The target was a bacterial DUF2442 domain-containing protein.

Target sequence: MNPRVKAVTPRDDYKLEITFTNGEVGLFDCSDLLSFGVFKEFQDIDYFKQARVENGTVVWPHEQDICPDTLYEDSQKIASPGHAERGSASDGQKARQRR

Starting antibody Fv, with VH and VL each numbered sequentially: VH: QITLKESGPTLVKPTQTLTLTCTFSGFSLSDFISLDSWIRQPPGKALEWLASINHRSIKFYNPSLKSRLTVTKDTSKNQVVLTMTNMDPVDTATYYCARREGDDKEYWGQGTLVTVSS VL: DIQMTQSPSSLSTSVGDRVTITCRASQDIRYILAWYQQKPGKAPKLLIYDASKLSSGVASRFSGSGSGTDFTFTISSLQPEDVATYFCQQQYSPPFTFGQGTKLEIK

Structure prediction before any mutation:
Amino acid sequence: MNPRVKAVTPRDDYKLEITFTNGEVGLFDCSDLLSFGVFKEFQDIDYFKQARVENGTVVWPHEQDICPDTLYEDSQKIASPGHAERGSASDGQKARQRR
Amino acid sequence: QITLKESGPTLVKPTQTLTLTCTFSGFSLSDFISLDSWIRQPPGKALEWLASINHRSIKFYNPSLKSRLTVTKDTSKNQVVLTMTNMDPVDTATYYCARREGDDKEYWGQGTLVTVSS
Amino acid sequence: DIQMTQSPSSLSTSVGDRVTITCRASQDIRYILAWYQQKPGKAPKLLIYDASKLSSGVASRFSGSGSGTDFTFTISSLQPEDVATYFCQQQYSPPFTFGQGTKLEIK
Repeated sequence: MNPRVKAVTPRDDYKLEITFTNGEVGLFDCSDLLSFGVFKEFQDIDYFKQARVENGTVVWPHEQDICPDTLYEDSQKIASPGHAERGSASDGQKARQRR
Repeated sequence: QITLKESGPTLVKPTQTLTLTCTFSGFSLSDFISLDSWIRQPPGKALEWLASINHRSIKFYNPSLKSRLTVTKDTSKNQVVLTMTNMDPVDTATYYCARREGDDKEYWGQGTLVTVSS
Repeated sequence: DIQMTQSPSSLSTSVGDRVTITCRASQDIRYILAWYQQKPGKAPKLLIYDASKLSSGVASRFSGSGSGTDFTFTISSLQPEDVATYFCQQQYSPPFTFGQGTKLEIK
């Protein structure tokens, strides 16, 4: 089971800096989400920065949320606890990223 | 050109769980950034958005139905699946899947009528 | 939830006439509004997105305008194939609510 979200810091560049329950820190990029329906509200950076943690995931005031497995698997890890967990988040991205 | 087709049961009993599958076929020139949605329409009534899942598998649910809905995506099968629990006769509707690619292209399935009979 | 109120609920006009349908949001939705056409027994078709932008392949007689809470959809010269029900949808904040529709008929 993937770790859940413990803390979130939304950034001015539309990235979420996320601390997970296992102590890892990840950077989740929202910048390619802004042009579609449910995420268009994020074009208002002040609204985007209202992201918060609820029930182990990231939510926004109008109830947009992001699956915590997606947050963990698709974030670029920039810090981790002092132990080596290899190969954790690779599986579902391979084919889509090639396009 | 993408085509979409909804499949699943057309008759369910109250309290049962509905599972609908949207199957995509064809070639899309701009399938990198997309949003897949489930929308329903009771006979003679307005459309109601249910759930969406995007190209990064980020999920969105209608808050009034969130406890009953699950949307998932299986890219190896070109399928998006909706599960809706505890069906009731008021959930009788035509259920559509739709894909928005970029901002300016949108494709819909032809819809499937699901009847929930007491 | 943001309510979308369309007017009129039905409209009957002649081929060649200009058609105007309005949609009012209960809260500011900026420009993030779509217009759909639905013919009986068919799925909706996206005509206009972001209040004023034409979807790919849609005829230029269709147009939209507005921002904030008040939006207008226009058919510049009604054609026989435009008989349908038209819906607005706000795409700004979930739930992404639809208007109740405007049924358009030819006299």

All structures and binding outcomes here are predictions from a modelled interface, not measurements.

The first design examined VH S34D + VH H55G + VL P94M. Predicted binding to the target was diminished, and the starting Fv remained the running best. VH S34 and H55 had only grazed target F36 and D32, respectively, while VL P94 in CDR-L3 had rested against target Q64. The variant could not be placed reliably on the target. Adding a glycine and removing a proline may have loosened the binding loops, but no single edit could be blamed.

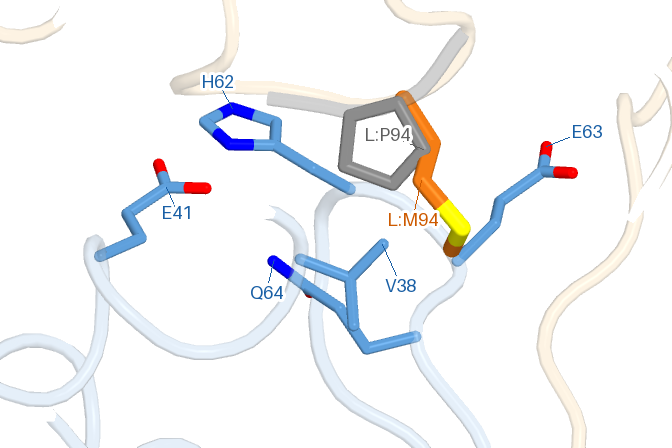
VL P94M, laid onto the earlier design's pose near target V38, H62 and Q64, with the old side chain gray, the new one orange and target residues blue. These views use one predicted model apiece and draw its polar contacts as dashes; a bond that most other predictions lack is treated as absent in the text.

Under VH D31T + VH I33V + VH R56S, predicted affinity went down, and the edits were dropped. In CDR-H1, D31 had made no lasting contact and I33 had packed against target F36. R56 in CDR-H2 had lain against target F28, hydrogen-bonded to the D29 backbone and formed a salt bridge with D32. No dependable pose emerged, but serine lacks the reach and charge for that role, and the shorter valine may also have covered F36 less well.

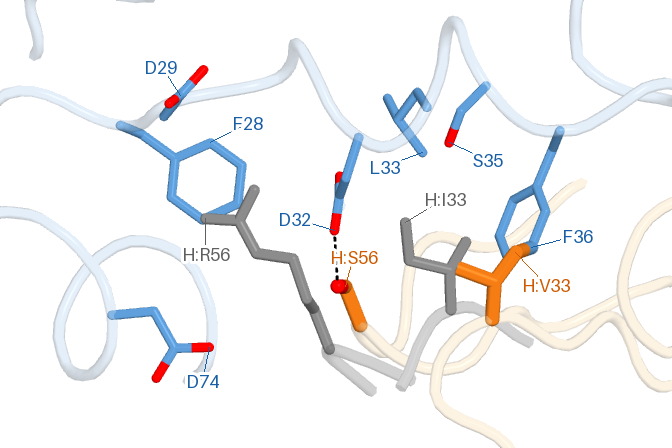
VH R56S and VH I33V beside target F28, D29, D32 and F36.

Modelled binding with VH F32Y + VH I58L held about level, so the running best was unchanged. VH F32 had no stable contact, whereas I58 in CDR-H2 sat on a hydrophobic patch formed by target F28, L33, F39 and I66. Leucine plausibly preserved the size and nonpolar character suited to that patch, although the variant's pose was too uncertain to confirm this.

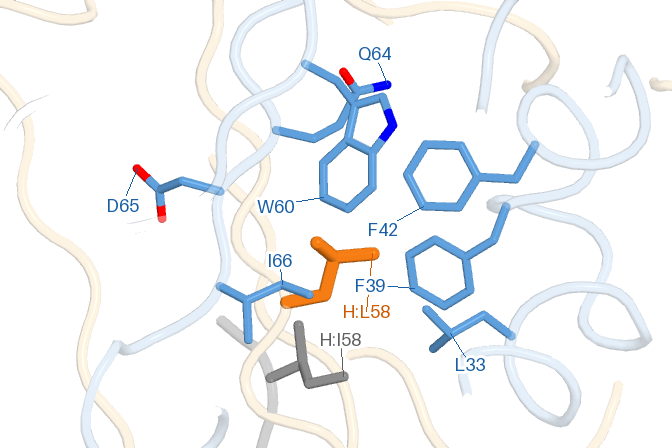
VH I58L among target L33, F39 and I66.

Following VH F60N, the binder was predicted to bind more tightly, and this design became the running best. The phenylalanine in CDR-H2 had packed against target V38, F39 and Q64. Asparagine kept the V38 contact and added a hydrogen bond to the backbone of target D65. Elsewhere, VH W49, H55 and R100 gained packing on target V38, D32 and F36, respectively, while VH D103 lost its salt bridge to target K40. The smaller side chain may have let the surrounding residues settle closer to the target.

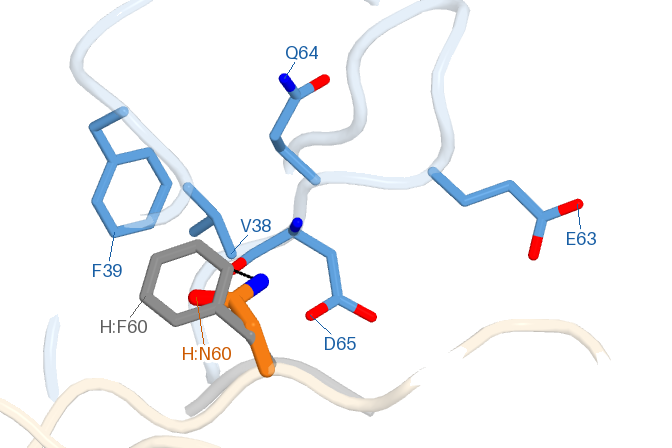
VH F60N near target V38, F39, Q64 and D65.

The VL R30Y variant, set against the running best, was a weaker predicted binder and was not kept. R30 in CDR-L1 had hydrogen-bonded to target Q43, and tyrosine found no steady contact in its place. The long, flexible arginine probably reached a polar partner that the stiffer ring could not.

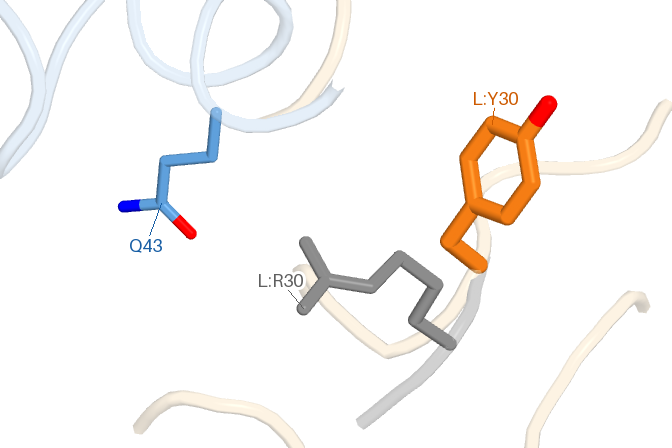
VL R30Y beside target Q43.

When the binder took on VH N54V + VH I58W + VL P94L, the result was a large loss of computed binding, and the edits were discarded. VH N54 had lain at the edge of target L33 and F39, VH I58 had packed on both and on I66, and VL P94 had contacted target V38 and Q64. The new contacts could not be modelled with confidence. Tryptophan may have been too bulky where leucine had seemed acceptable, though the other edits could also have contributed.

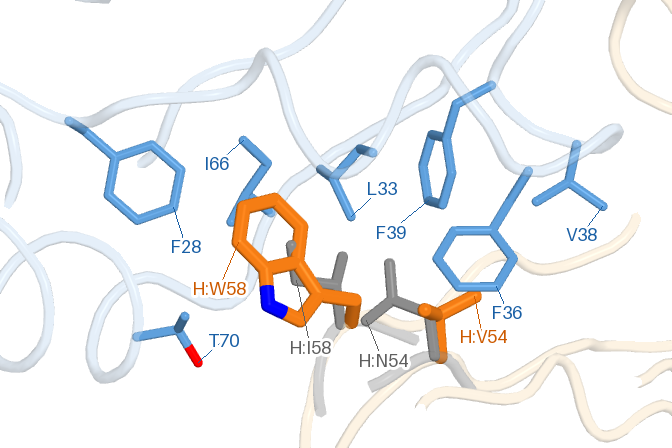
VH I58W and VH N54V among target L33, F39 and I66.

Next, VH R56S + VL Y92F was examined. Predicted binding was greatly diminished, and the running best stood. There, VH R56 packed on target F28, D32 and L33, bonded to the D29 backbone and formed salt bridges with D32 and D74, while VL Y92 lay against target E41. The variant had no reliable pose. Because Y92F retained the aromatic ring, removing the arginine from its acidic partners seemed the likelier cause.

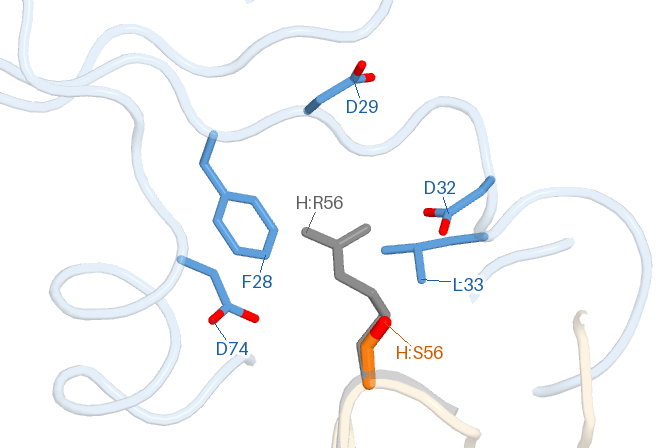
VH R56S, laid onto the earlier design's pose, with target F28, D29, D32, L33 and D74.

Under VH N54D + VL S93G, computed affinity held roughly steady, and neither edit was carried forward. VL S93 in CDR-L3 had hydrogen-bonded to target E41 and H62, whereas glycine only brushed E41. VH D54, like the asparagine before it, stayed at the margin of target L33. VH L35 gained packing on target G37 and V38, and VH I58 on T70, while VH W49 lost its packing on V38, and VH H55 and R56 theirs on D32. These shifts may have offset one another.

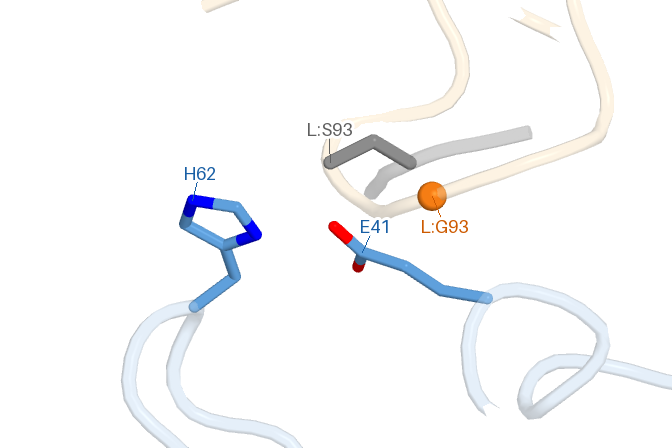
VL S93G beside target E41 and H62.

Predicted binding with VL S93K also held, leaving the running best in place. Lysine exchanged the serine's hydrogen bonds to target E41 and H62 for packing against H62, and formed no salt bridge with E41 despite its charge. The serine's bonds therefore appeared replaceable.

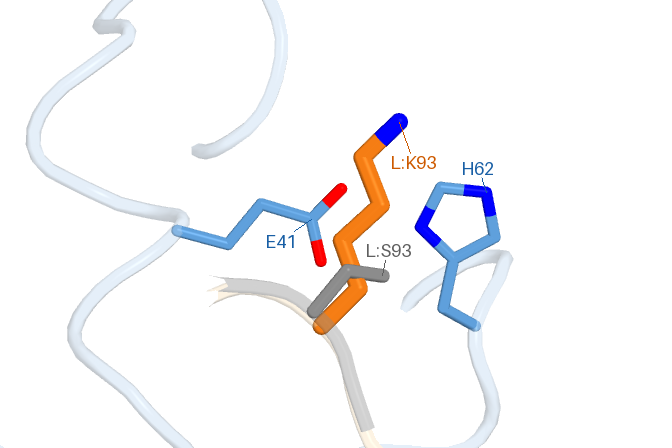
VL S93K beside target E41 and H62.

Following VH R56S + VH G102K + VL R30G, the binder was expected to bind far less tightly, and the design was set aside. The edits removed the VH arginine that paired with target D32 and D74 and the VL arginine that bonded to target Q43. They also put a long side chain in CDR-H3 where G102 had skimmed target F36. No trustworthy pose was obtained, but the outcome agreed with the earlier losses in designs lacking either arginine.

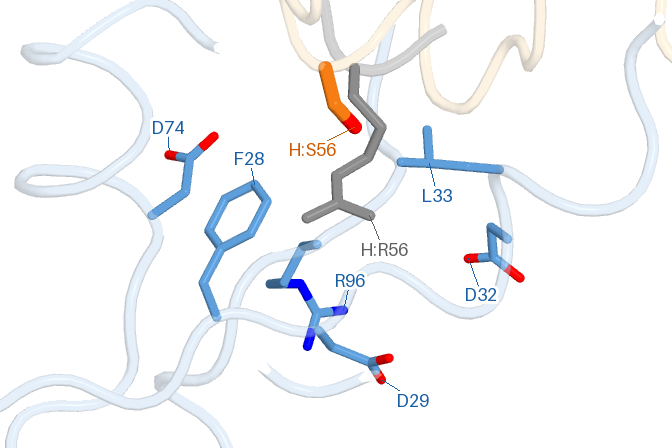
VH R56S near target F28, D29, D32 and D74.

The VH L35V + VH R100L + VL F96N variant was predicted to be about equivalent to the running best and was not adopted. V35 in CDR-H1 and L100 in CDR-H3 both packed on target F36, as their predecessors had. VL F96 had covered target G37 and V38, which asparagine scarcely reached. Contact with F36 thus seemed not to require a positive charge at VH 100, and the VL ring seemed dispensable in this combination.

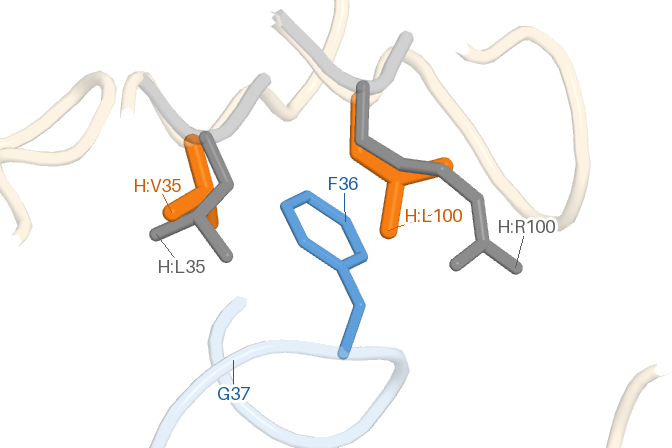
VH L35V and VH R100L around target F36 and G37.

Taking on VH R56K + VL D50W resulted in a large loss of predicted binding, and the pair was rejected. D50 in CDR-L2 had formed a salt bridge with target K40, which tryptophan cannot make. Lysine kept the charge at VH 56 but lacked the broad guanidinium group suited to engaging target D29, D32 and D74 together. With both changed and the pose unresolved, either edit could have been responsible.

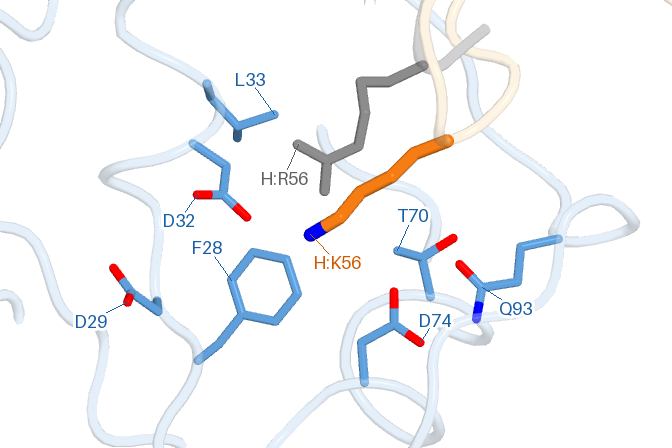
VH R56K near target F28, D29, D32 and D74.

The next design examined VH L35F + VL Y31H. Modelled binding was essentially unaffected, and the running best was retained. VH F35 extended the leucine's packing from target F36 to G37. In CDR-L1, H31 lost the tyrosine's faint contact with target Q43, and VL R30 lost its hydrogen bond to the same residue. A gain on one side may have balanced a loss on the other.

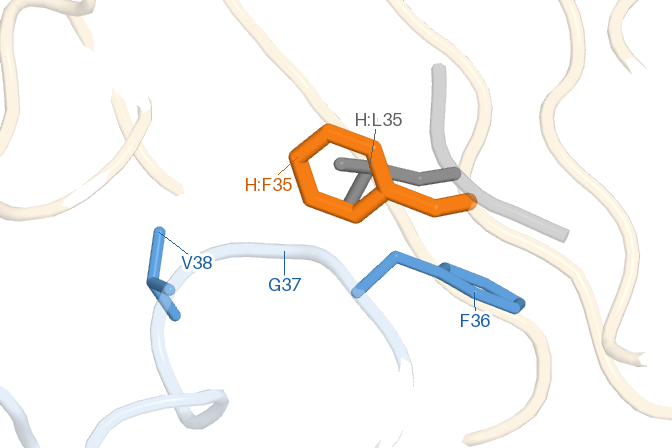
VH L35F beside target F36, G37 and V38.

Under VH R100K, predicted affinity stayed about the same, and the edit was not kept. Lysine packed on target F36 as arginine had, suggesting that the contact relied on the side chain's carbon atoms more than on its particular tip.

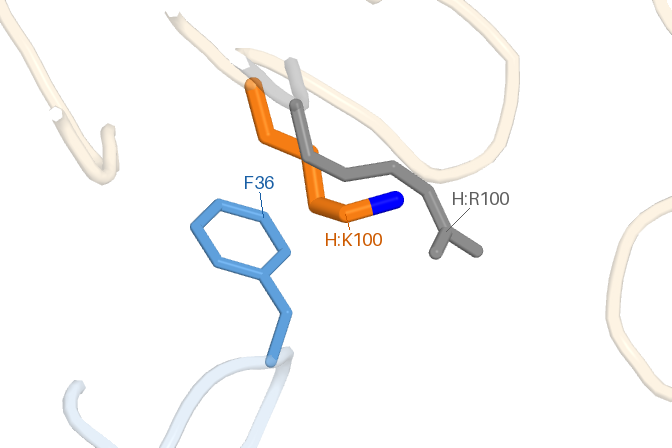
VH R100K beside target F36.

Computed binding with VH H55Y + VH S57N improved greatly, and both CDR-H2 edits joined VH F60N in the running best. H55 had packed on target D32 and hydrogen-bonded to its side chain and backbone. Tyrosine kept a side-chain bond to D32 and also reached target F36, while N57, like serine, only grazed target T70. VH L35 gained packing on target G37 and V38, and VH N60 on F39. VH W49 and VL P94 lost packing on V38, and VH R56 lost its salt bridge to D74. The contacts pointed to the longer aromatic side chain as the likelier contributor, but neither edit was tested alone.

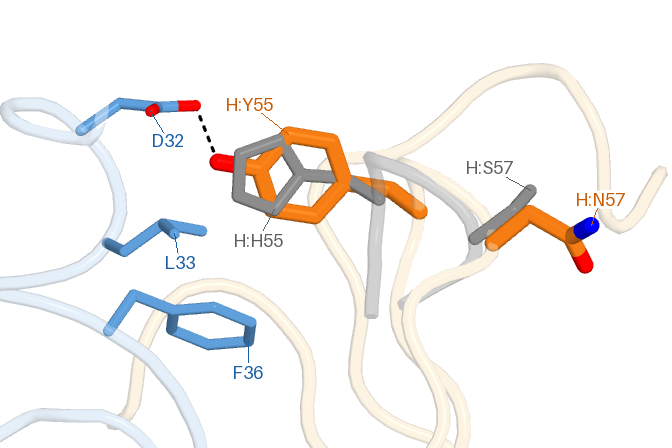
VH H55Y and VH S57N with target D32, L33 and F36.

Following VH R100E + VL I32V + VL P94A, the binder was predicted to bind far less tightly, and the edits were dropped. VH E100 still packed on target F36, and VL V32 on target K40. VL A94, however, gave up the proline's packing on target Q64 and only brushed V38 and H62. Target K40 lost its salt bridge with VH D103 and its packing with VL Y92, and H62 lost its bond to VL S93, although VH R56 regained D74. The proline may have been holding CDR-L3 in shape, but a penalty from the new negative charge could not be excluded.

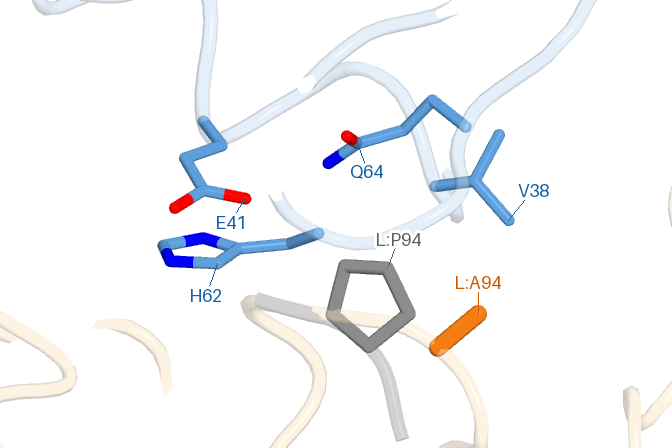
VL P94A near target V38, E41, H62 and Q64.

The VH F32S + VH N60L + VH R100T variant, set against the running best, was a stronger predicted binder and replaced it. VH 32 still made no steady contact, and VH T100 maintained packing on target F36. VH L60 kept target V38 and traded F39 and the D65 backbone bond for packing on Q64. VH R56 lost its packing on target F28, and VH D103 its salt bridge to K40. These contacts did not readily explain the gain, though they showed that the asparagine's hydrogen bond was not essential in the model.

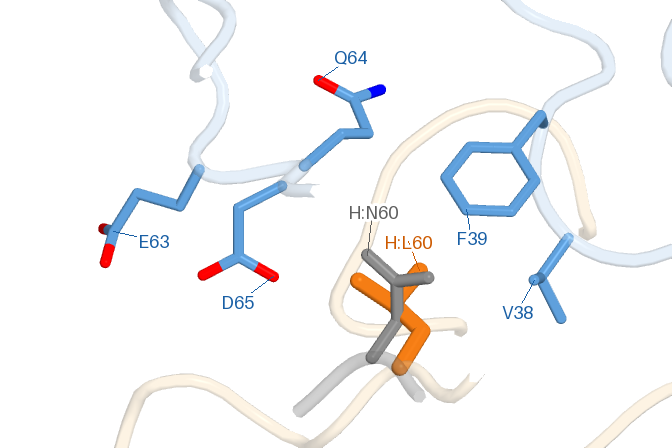
VH N60L near target V38, F39, Q64 and D65.

This last design was the best overall, carrying VH F32S + H55Y + S57N + F60L + R100T relative to the start, with VL unchanged. Its interface was modelled with confidence, and its predicted binding was far better than that of the starting Fv.

Final sequence: VH: QITLKESGPTLVKPTQTLTLTCTFSGFSLSDSISLDSWIRQPPGKALEWLASINYRNIKLYNPSLKSRLTVTKDTSKNQVVLTMTNMDPVDTATYYCARTEGDDKEYWGQGTLVTVSS VL: DIQMTQSPSSLSTSVGDRVTITCRASQDIRYILAWYQQKPGKAPKLLIYDASKLSSGVASRFSGSGSGTDFTFTISSLQPEDVATYFCQQQYSPPFTFGQGTKLEIK

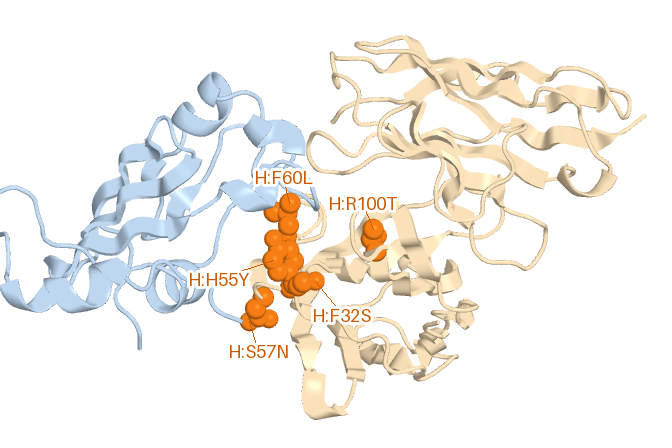
The whole final complex, with the target pale blue, the binder pale orange and side chains that differ from the start as orange spheres.

Overall, the predictions favored a binder anchored by CDR-H2, with arginine at VH 56 against target D29, D32 and D74, and a medium-sized aliphatic residue at VH 58 on target L33, F39 and I66. They also favored tyrosine at VH 55 bonding to D32, tested only alongside VH N57, and a side chain smaller than phenylalanine at VH 60 beside target V38. Target F36 was covered by VH 33, 35 and 100, with varied hydrophobic residues accepted at 35 and neutral or basic ones at 100. In VL, the favored residues were R30 for target Q43, D50 for K40 and P94 for Q64, while position 93 was permissive. The predictions argued against tyrosine at VL 30 and, on the evidence of combined edits only, against replacing VH R56, VL D50 or VL P94, or introducing tryptophan at VH 58 or glutamate at VH 100.